Mutating an antibody against ZapA

A phenylalanine stood out on the helical surface of ZapA, a bacterial cell division protein: a bare aromatic ring a turn away from a glutamate on one side and a lysine on the other. It lay within the site covered by our binder, an antibody Fv.

The target sequence: MSIMQKPIEVTILGQKFVIKSDSDESYVREVAAFVDQKMNDVLQKTKSVSNLNVAILSAMNIADEYFSYKKKKDQSVQAVEKKIGEMIELVDLHL

The starting Fv: VH: QVQLVQSGAEVKKPGASVKVSCKASGYPFTFYPIHWVRQAPGQRLEWMGDILPFDGDTGYNQKFKGRVTITRDTSASTAYMELSSLRSEDTAVYYCAREFTGGSVSWGQGTLVTVSS VL: DIVMTQSPLSLPVTPGEPASISCRSRQSLLTWLGIARLAWYLQKPGQSPQLLIYKGSDRASGVPDRFSGSGSGTDFTLKISRVEAEDVGVYYCFQSLYFPDTFGGGTKLEIK

Here is the predicted structure of the unmutated complex.
Amino acid sequence: MSIMQKPIEVTILGQKFVIKSDSDESYVREVAAFVDQKMNDVLQKTKSVSNLNVAILSAMNIADEYFSYKKKKDQSVQAVEKKIGEMIELVDLHL
Amino acid sequence: QVQLVQSGAEVKKPGASVKVSCKASGYPFTFYPIHWVRQAPGQRLEWMGDILPFDGDTGYNQKFKGRVTITRDTSASTAYMELSSLRSEDTAVYYCAREFTGGSVSWGQGTLVTVSS
Amino acid sequence: DIVMTQSPLSLPVTPGEPASISCRSRQSLLTWLGIARLAWYLQKPGQSPQLLIYKGSDRASGVPDRFSGSGSGTDFTLKISRVEAEDVGVYYCFQSLYFPDTFGGGTKLEIK
């Protein structure tokens, strides 16, 4: 049913795009704002005049942040597992 | 204009709990981690934990695990840090900070929590 | 926990002269793309910390170009080319690659 996919206009790097989505409008606008901020940070740090180069670098940075987050999350889980293991050994010693 | 506005100073007795709020504005709150950092008088900055508002996923420094709870209300663009079973050594200024890309670009003004017996 | 070793602990500097602060870790702070998860903060007296450098070498918005960050995967340096009176405060390095996140011990920069 096409009426559930609303056209949402967003601005990224000063250019307007229309995104058709059945997602909540505020969510779509937040994602666009997030991407826009990442791209503007890249634009300010490079002297590239190409929007394509900025987009590629931004995609690489976002991917790097994602994989770094996953890796750090695994470390957080391992720290909890280690603490639980130490507690289990203490219980065993008292049995 | 990114702003993180924290709740006011608190005075607590040992054994009590404190909940500090951090209201964010000026950026897409959902997708940027919020860190909680404290600083006891004359001491270094100390990382307590963080939260990703998107799914509420948290990471706690094990030094504080069991006493620290970090939450958020996405509709209010607000993060919270609650520290329970307070001790005198928990007297510190508590900061929230918004991470951008490996660096916390915006910091709250700080909330002094004084724990006195 | 990853220990971030800063030196010096105290750094008296005459205005107009350069300053250099070191931060070291035992493990590399580089992501798989070679991006450093290393930041530098300044905390001026009575203020919240402010970001100076992220990704090891990128200046945060509004930070003067007299501040520069450099380093390898384990050794990082913050340099101030000409110290001004407003640069007084405590400088912290911070790593966010390994859980838990950790700060260095701080370097107090003083005029004179």

H: marks the antibody's heavy chain and L: its light chain, while unprefixed residues, such as that ring, Phe34, belong to ZapA. Numbering runs sequentially along each chain. Every structure and outcome here was computed, and none was checked by experiment. Each mutant was built from the running best, initially the starting Fv, and compared with it.

1. We began with H:Phe31Leu, and predicted binding was much weaker. The original ring, in CDR-H1, had rested against Tyr27, Glu30, Val31 and Phe34 along one target helix. With leucine, the antibody could not be placed reliably. Greasiness alone was apparently not enough, and the patch may have needed a broad, flat side chain.

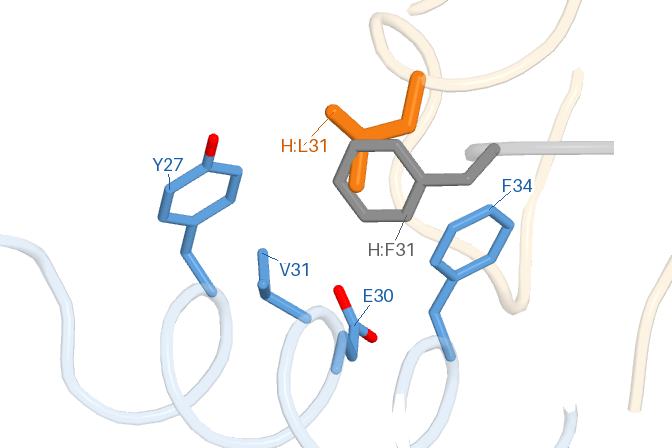
H:Phe31Leu beside Tyr27, Glu30, Val31 and Phe34, with the old side chain gray, the new one orange and the target's residues blue. Throughout, dashed lines are the polar contacts of just the one model drawn; the text goes by what most predictions agree on, which may be fewer bonds.

2. Next door, H:Thr30Arg left predicted binding about the same. Threonine had hydrogen-bonded to Glu30, whereas arginine formed a salt bridge with it and leaned against Tyr27. That sounds like an upgrade, but exposed charges must give up water to pair, which may have offset the gain. We kept the starting Fv.

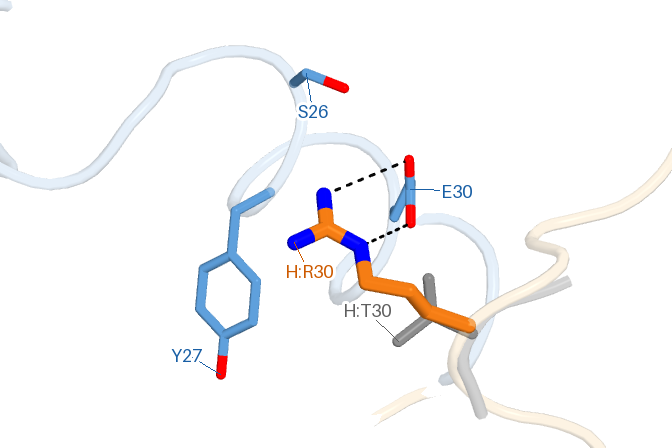
H:Thr30Arg with Ser26, Tyr27 and Glu30.

3. With H:Phe31Thr, predicted binding weakened sharply. Again the model found no trustworthy arrangement of the complex. Threonine is small and partly polar, so it probably could not replace the ring's coverage of the patch around Tyr27 and Val31.

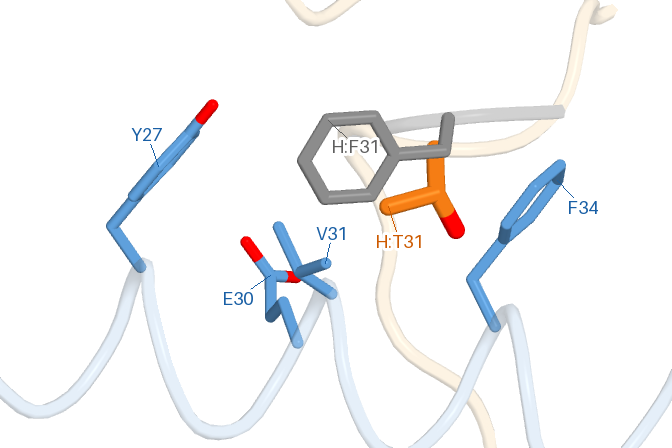
H:Phe31Thr laid onto the earlier design's pose, with Tyr27, Glu30, Val31 and Phe34.

4. H:Phe54Leu made no real difference to predicted binding. This CDR-H2 residue only grazed Tyr27, before and after. The same substitution that had been so costly at H:31 was tolerated here, presumably because there was little contact to lose.

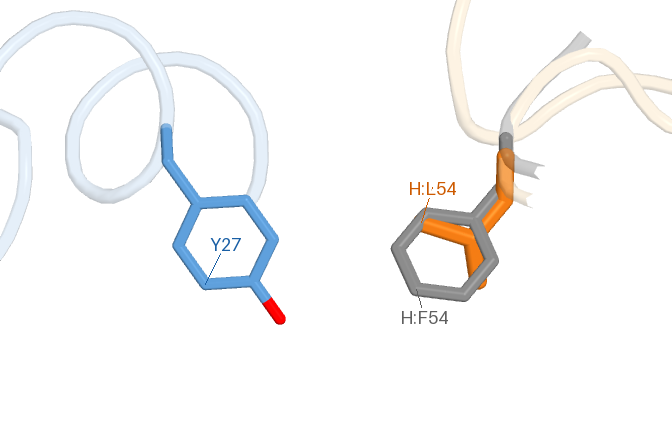
H:Phe54Leu near Tyr27.

5. Together, H:Asp57Ser and L:Asp101His gave weaker predicted binding. H:Asp57, in CDR-H2, had hydrogen-bonded to Tyr69 and formed a salt bridge with Lys73, while L:Asp101, in CDR-L3, had paired with Lys72. The mutant's placement was uncertain. Removing acids that faced neighboring lysines was a plausible cause, but we could not divide the blame.

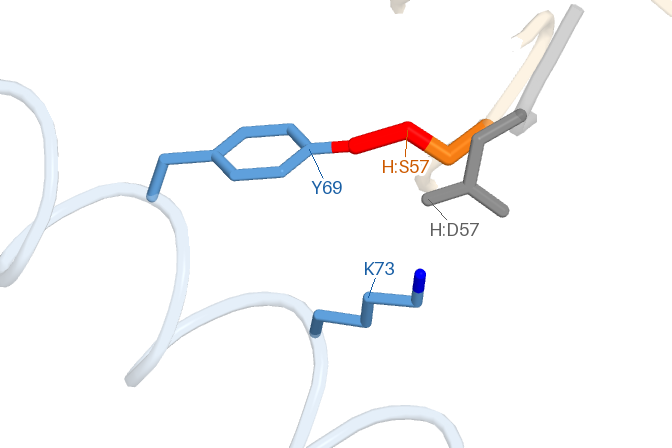
H:Asp57Ser with Tyr69 and Lys73.

6. Predicted binding held steady with H:Asp57Glu. The longer acid kept the hydrogen bond to Tyr69 and still lay against Lys73, though the salt bridge was gone. That particular ion pair therefore seemed dispensable, at least while the charge and the other contacts remained.

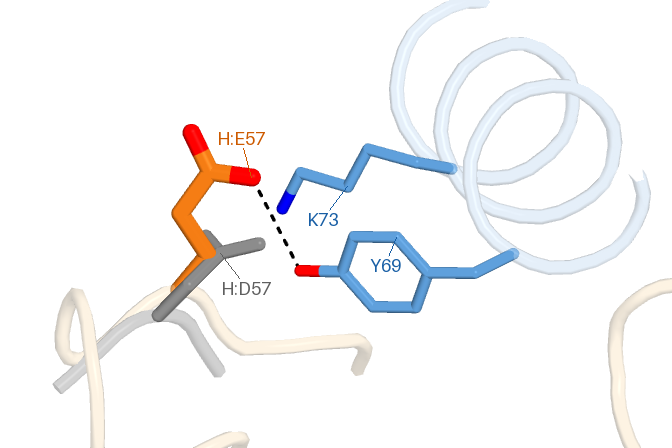
H:Asp57Glu with Tyr69 and Lys73.

7. Combining H:Thr30Ser with H:Phe100Asp left predicted binding essentially unchanged. Serine still hydrogen-bonded to Glu30. In CDR-H3, the ring that had lain across Gln37, Lys38 and Asp41 gave way to an acid that paired with Lys38 but sat close to the like-charged Asp41. Nearby, the hydrogen bonds from H:Arg98 to Gln37 and from L:Tyr54 to Asp41 disappeared. Gains and losses may have cancelled, and neither mutation was retained.

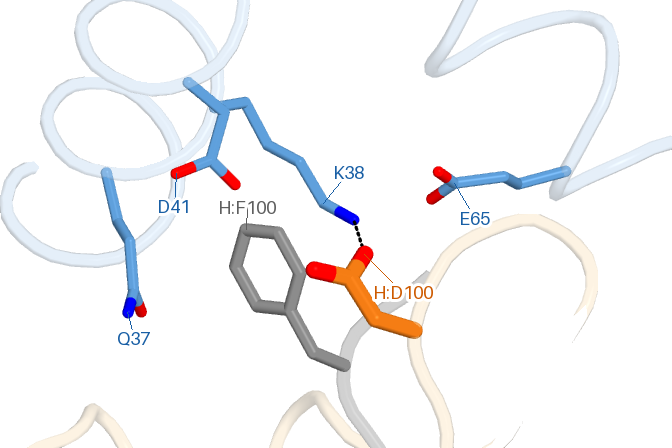
H:Phe100Asp with Gln37, Lys38, Asp41 and Glu65.

8. On its own, L:Asp101Leu produced far weaker predicted binding. Leucine could not form the salt bridge with Lys72, and the complex no longer had a dependable modelled position. This suggested that Lys72 needed an acidic partner, and that the histidine here could have contributed to the decline in mutant 5.

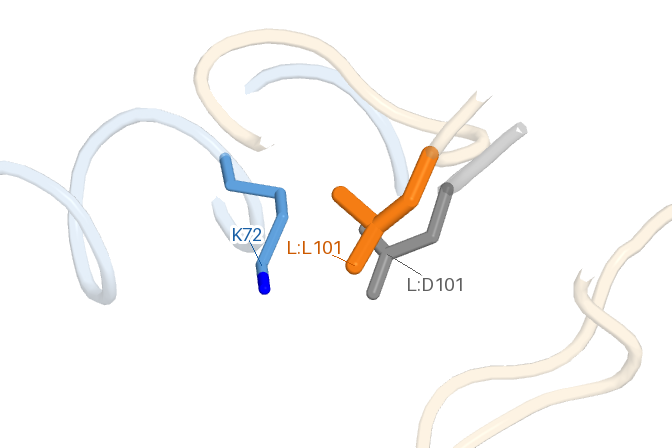
L:Asp101Leu beside Lys72.

9. H:Pro33Phe strengthened predicted binding. The CDR-H1 proline had made no consistent contact with ZapA, but phenylalanine reached Tyr69. H:Phe54 also settled against Tyr27, while H:Tyr32 eased away from Gln37 and H:Thr101 lost its hydrogen bond to Lys38. The new aromatic contact probably outweighed those losses, although removing proline may also have relaxed the loop. This mutant became the running best.

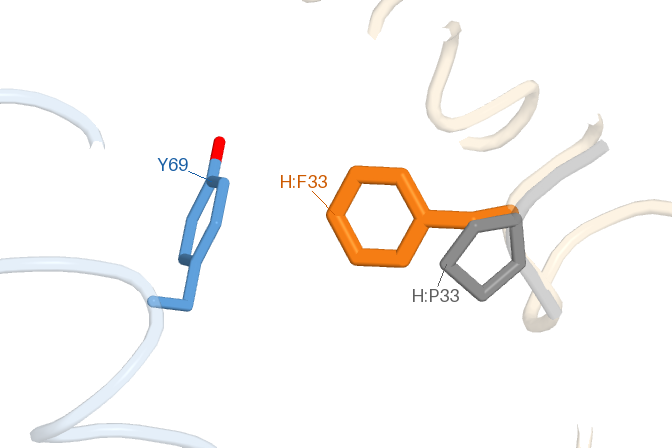
H:Pro33Phe with Tyr69.

10. After H:Tyr32Ser, predicted binding was much as before. The CDR-H1 tyrosine had touched Phe34 and hydrogen-bonded to Gln37, and serine sustained neither contact. Elsewhere, L:Arg37 was no longer close to the like-charged Lys72. The contacts did not clearly explain why losing the ring cost so little. We kept the tyrosine.

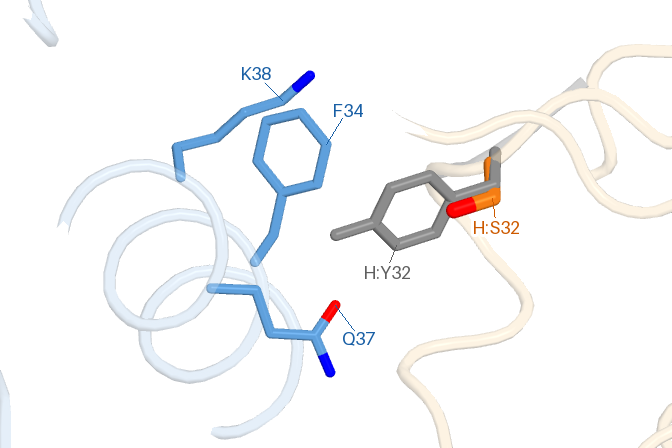
H:Tyr32Ser with Phe34, Gln37 and Lys38.

11. H:Thr30Arg returned alongside H:Thr101Asn, and predicted binding grew stronger. Arginine again met Tyr27 and paired with Glu30. In CDR-H3, asparagine exchanged threonine's hydrogen bond to Glu65 for bonds to Lys38 and Asp41; its amide can both accept and donate, which suits such opposite charges. H:Pro28 lost touch with Ala33, and H:Phe31 with Phe34. Arginine's earlier neutral result pointed toward asparagine, but that mutation was never tested alone. Both entered the running best.

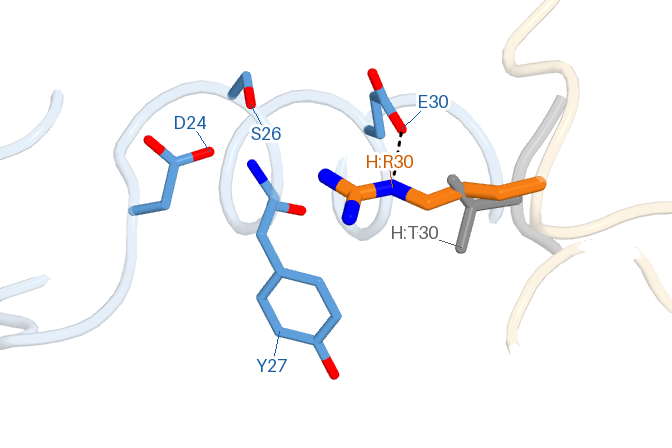
H:Thr30Arg with Asp24, Ser26, Tyr27 and Glu30.

12. The pair H:Arg30Thr and H:Phe100Thr weakened predicted binding. H:30 returned to hydrogen bonding with Glu30, and H:Phe31 regained Phe34. At H:100, threonine only brushed Gln37, where the ring had spanned Gln37, Lys38 and Asp41. Unlike the aspartate in mutant 7, it offered no salt bridge in exchange. That was a likely cause, though the mutations were not separated.

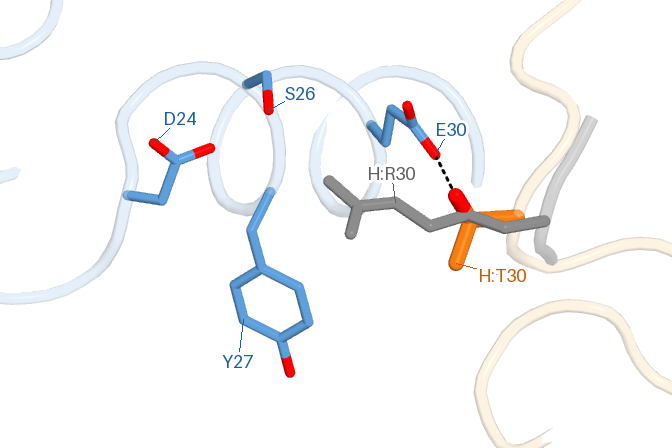
H:Arg30Thr with Asp24, Ser26, Tyr27 and Glu30.

13. Predicted binding was weaker with L:Tyr54Arg. This framework tyrosine had hydrogen-bonded to Asp41 and lain against Lys45. Arginine made a salt bridge with Asp41 but brought its positive charge near Lys45. L:Asp58 likewise gained a pairing with Lys45 and an unfavorable approach to Asp41. A neutral, polar ring seemed better suited to these mixed charges.

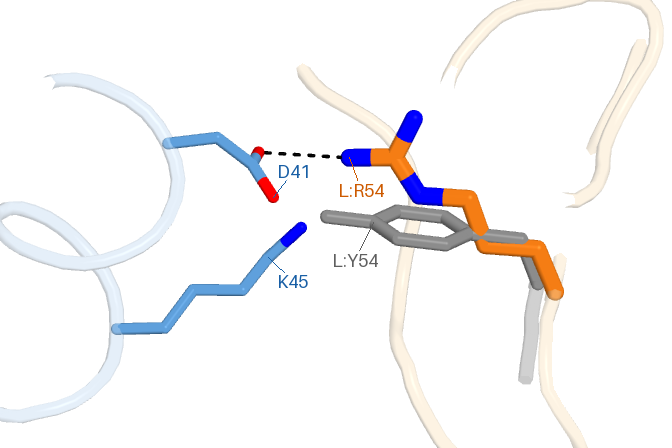
L:Tyr54Arg with Asp41 and Lys45.

14. When L:Tyr54Ile was joined by L:Leu97Arg, predicted binding became much weaker. Isoleucine lost the bond to Asp41 and scarcely reached Lys45. In CDR-L3, leucine had only skimmed Lys72 and Gln75, whereas arginine pressed against the like-charged Lys71. Backbone hydrogen bonds from L:Arg59 to Lys45 and from L:Ser96 to Lys72 also vanished. Either mutation, or both, could have been responsible.

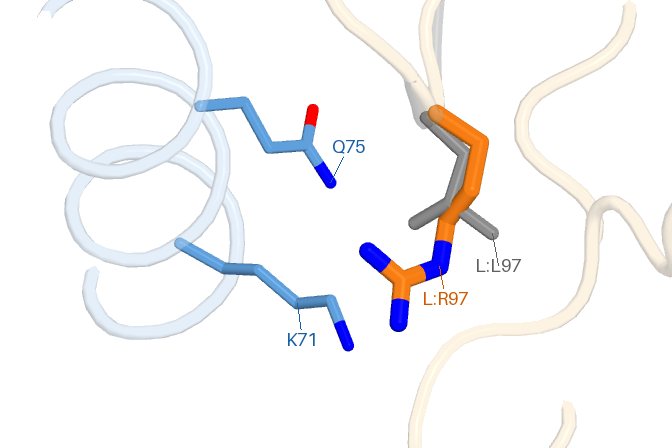
L:Leu97Arg with Lys71 and Gln75.

15. H:Arg30Phe had little effect on predicted binding. The salt bridge and the Tyr27 contact went, but phenylalanine lay against Glu30 and formed a backbone hydrogen bond with it. H:Pro28 recovered Ala33 and H:Phe31 recovered Phe34, while L:Ile35 lost Asp64. H:30 thus appeared to accept very different side chains, and arginine stayed in the running best.

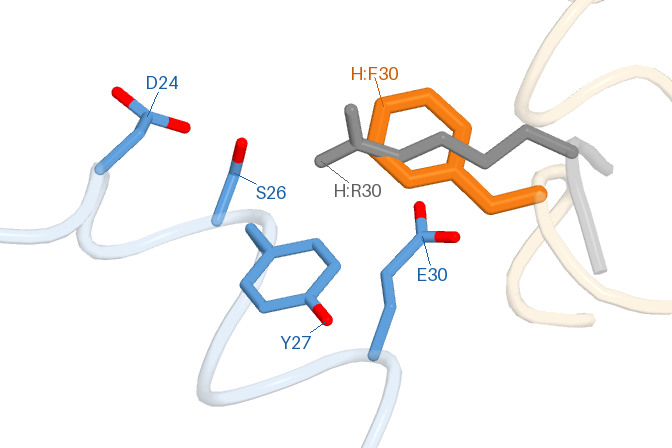
H:Arg30Phe with Asp24, Ser26, Tyr27 and Glu30.

16. H:Phe31Tyr with L:Tyr98His led to weaker predicted binding. The new tyrosine hydrogen-bonded to Glu30 and kept Tyr27, but lost Val31, and H:Arg30 slipped off Tyr27. The CDR-L3 residue L:98 was marginal to the interface in either form. Perhaps the hydroxyl drew the ring away from its nonpolar seat, though the histidine could not be ruled out.

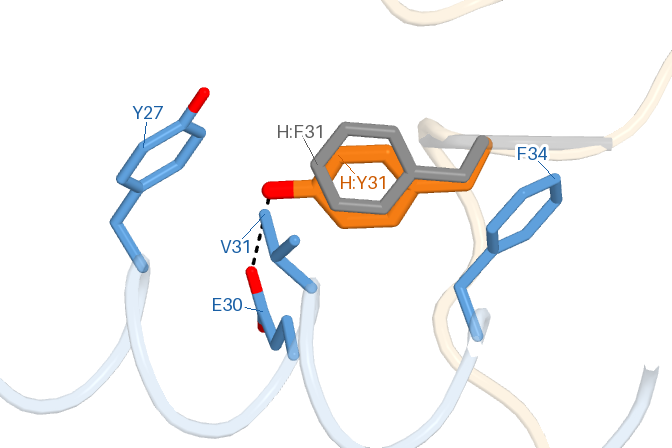
H:Phe31Tyr with Tyr27, Glu30, Val31 and Phe34.

17. Stronger predicted binding followed H:Pro28Tyr. By now this CDR-H1 proline touched only Glu30, and tyrosine extended the contact to Ala33, although H:Phe100 lost touch with Asp41. Alanine's small side chain leaves room for a ring to lie against a helix, which may explain the gain. The mutant became the running best.

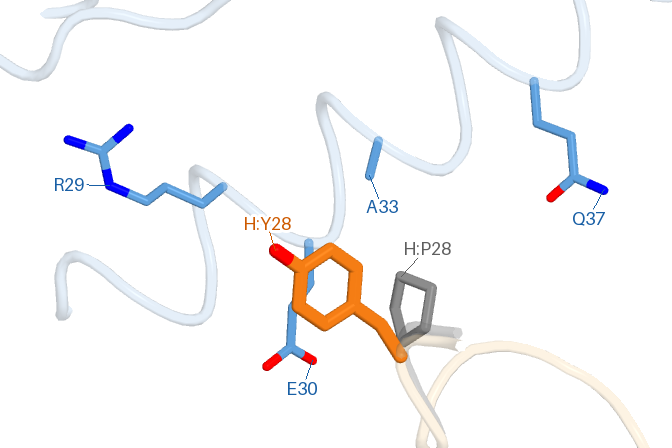
H:Pro28Tyr with Arg29, Glu30, Ala33 and Gln37.

18. L:Leu33Trp left predicted binding at roughly the same level. Like leucine, the CDR-L1 tryptophan sat against Met60 and Asp64, and it added a hydrogen bond to Asn61. L:Trp32 gained contacts with Met60 and Asp64, while L:Ile35 lost Asp64. The loop seemed to rearrange without net benefit, so leucine stayed.

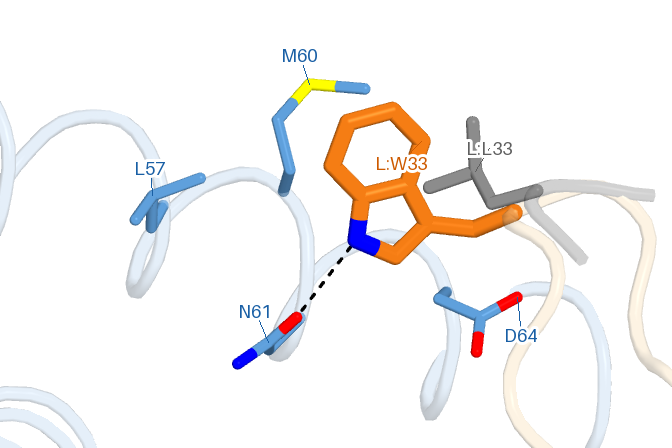
L:Leu33Trp with Leu57, Met60, Asn61 and Asp64.

The best design overall was mutant 17, carrying H:Pro28Tyr, H:Thr30Arg, H:Pro33Phe and H:Thr101Asn. Its interface was modelled with confidence, and its predicted binding was much stronger than that of the starting Fv.

Its sequence: VH: QVQLVQSGAEVKKPGASVKVSCKASGYYFRFYFIHWVRQAPGQRLEWMGDILPFDGDTGYNQKFKGRVTITRDTSASTAYMELSSLRSEDTAVYYCAREFNGGSVSWGQGTLVTVSS VL: DIVMTQSPLSLPVTPGEPASISCRSRQSLLTWLGIARLAWYLQKPGQSPQLLIYKGSDRASGVPDRFSGSGSGTDFTLKISRVEAEDVGVYYCFQSLYFPDTFGGGTKLEIK

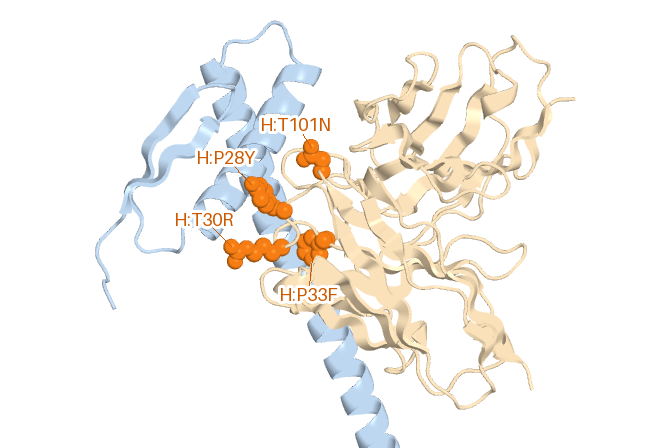
The whole final complex, with ZapA pale blue, the antibody pale orange and the side chains that differ from the start as orange spheres.

So what did ZapA want from a binder? The predictions favored aromatic rings from CDR-H1 against its helices: phenylalanine at H:31 over Tyr27, Glu30 and Val31, phenylalanine at H:33 against Tyr69, and tyrosine at H:28 reaching Ala33. Contact with the conspicuous Phe34 seemed less important.

At the lysines, they favored aspartate at L:101 facing Lys72, and accepted either acid at H:57 by Tyr69 and Lys73. Among the mixed charges of Lys38, Asp41 and Lys45, they favored neutral hydrogen-bonding groups: tyrosine at L:54 and, less certainly, asparagine at H:101. H:30, H:32, H:54 and L:33 tolerated the substitutions tried.

The predictions argued against shrinking H:31, removing the acid at L:101 or putting arginine at L:54. Evidence from paired mutations also cautioned against arginine near Lys71 and against giving up the H:100 ring without a replacement contact. An added salt bridge or hydrogen bond was, by itself, no guarantee of stronger predicted binding.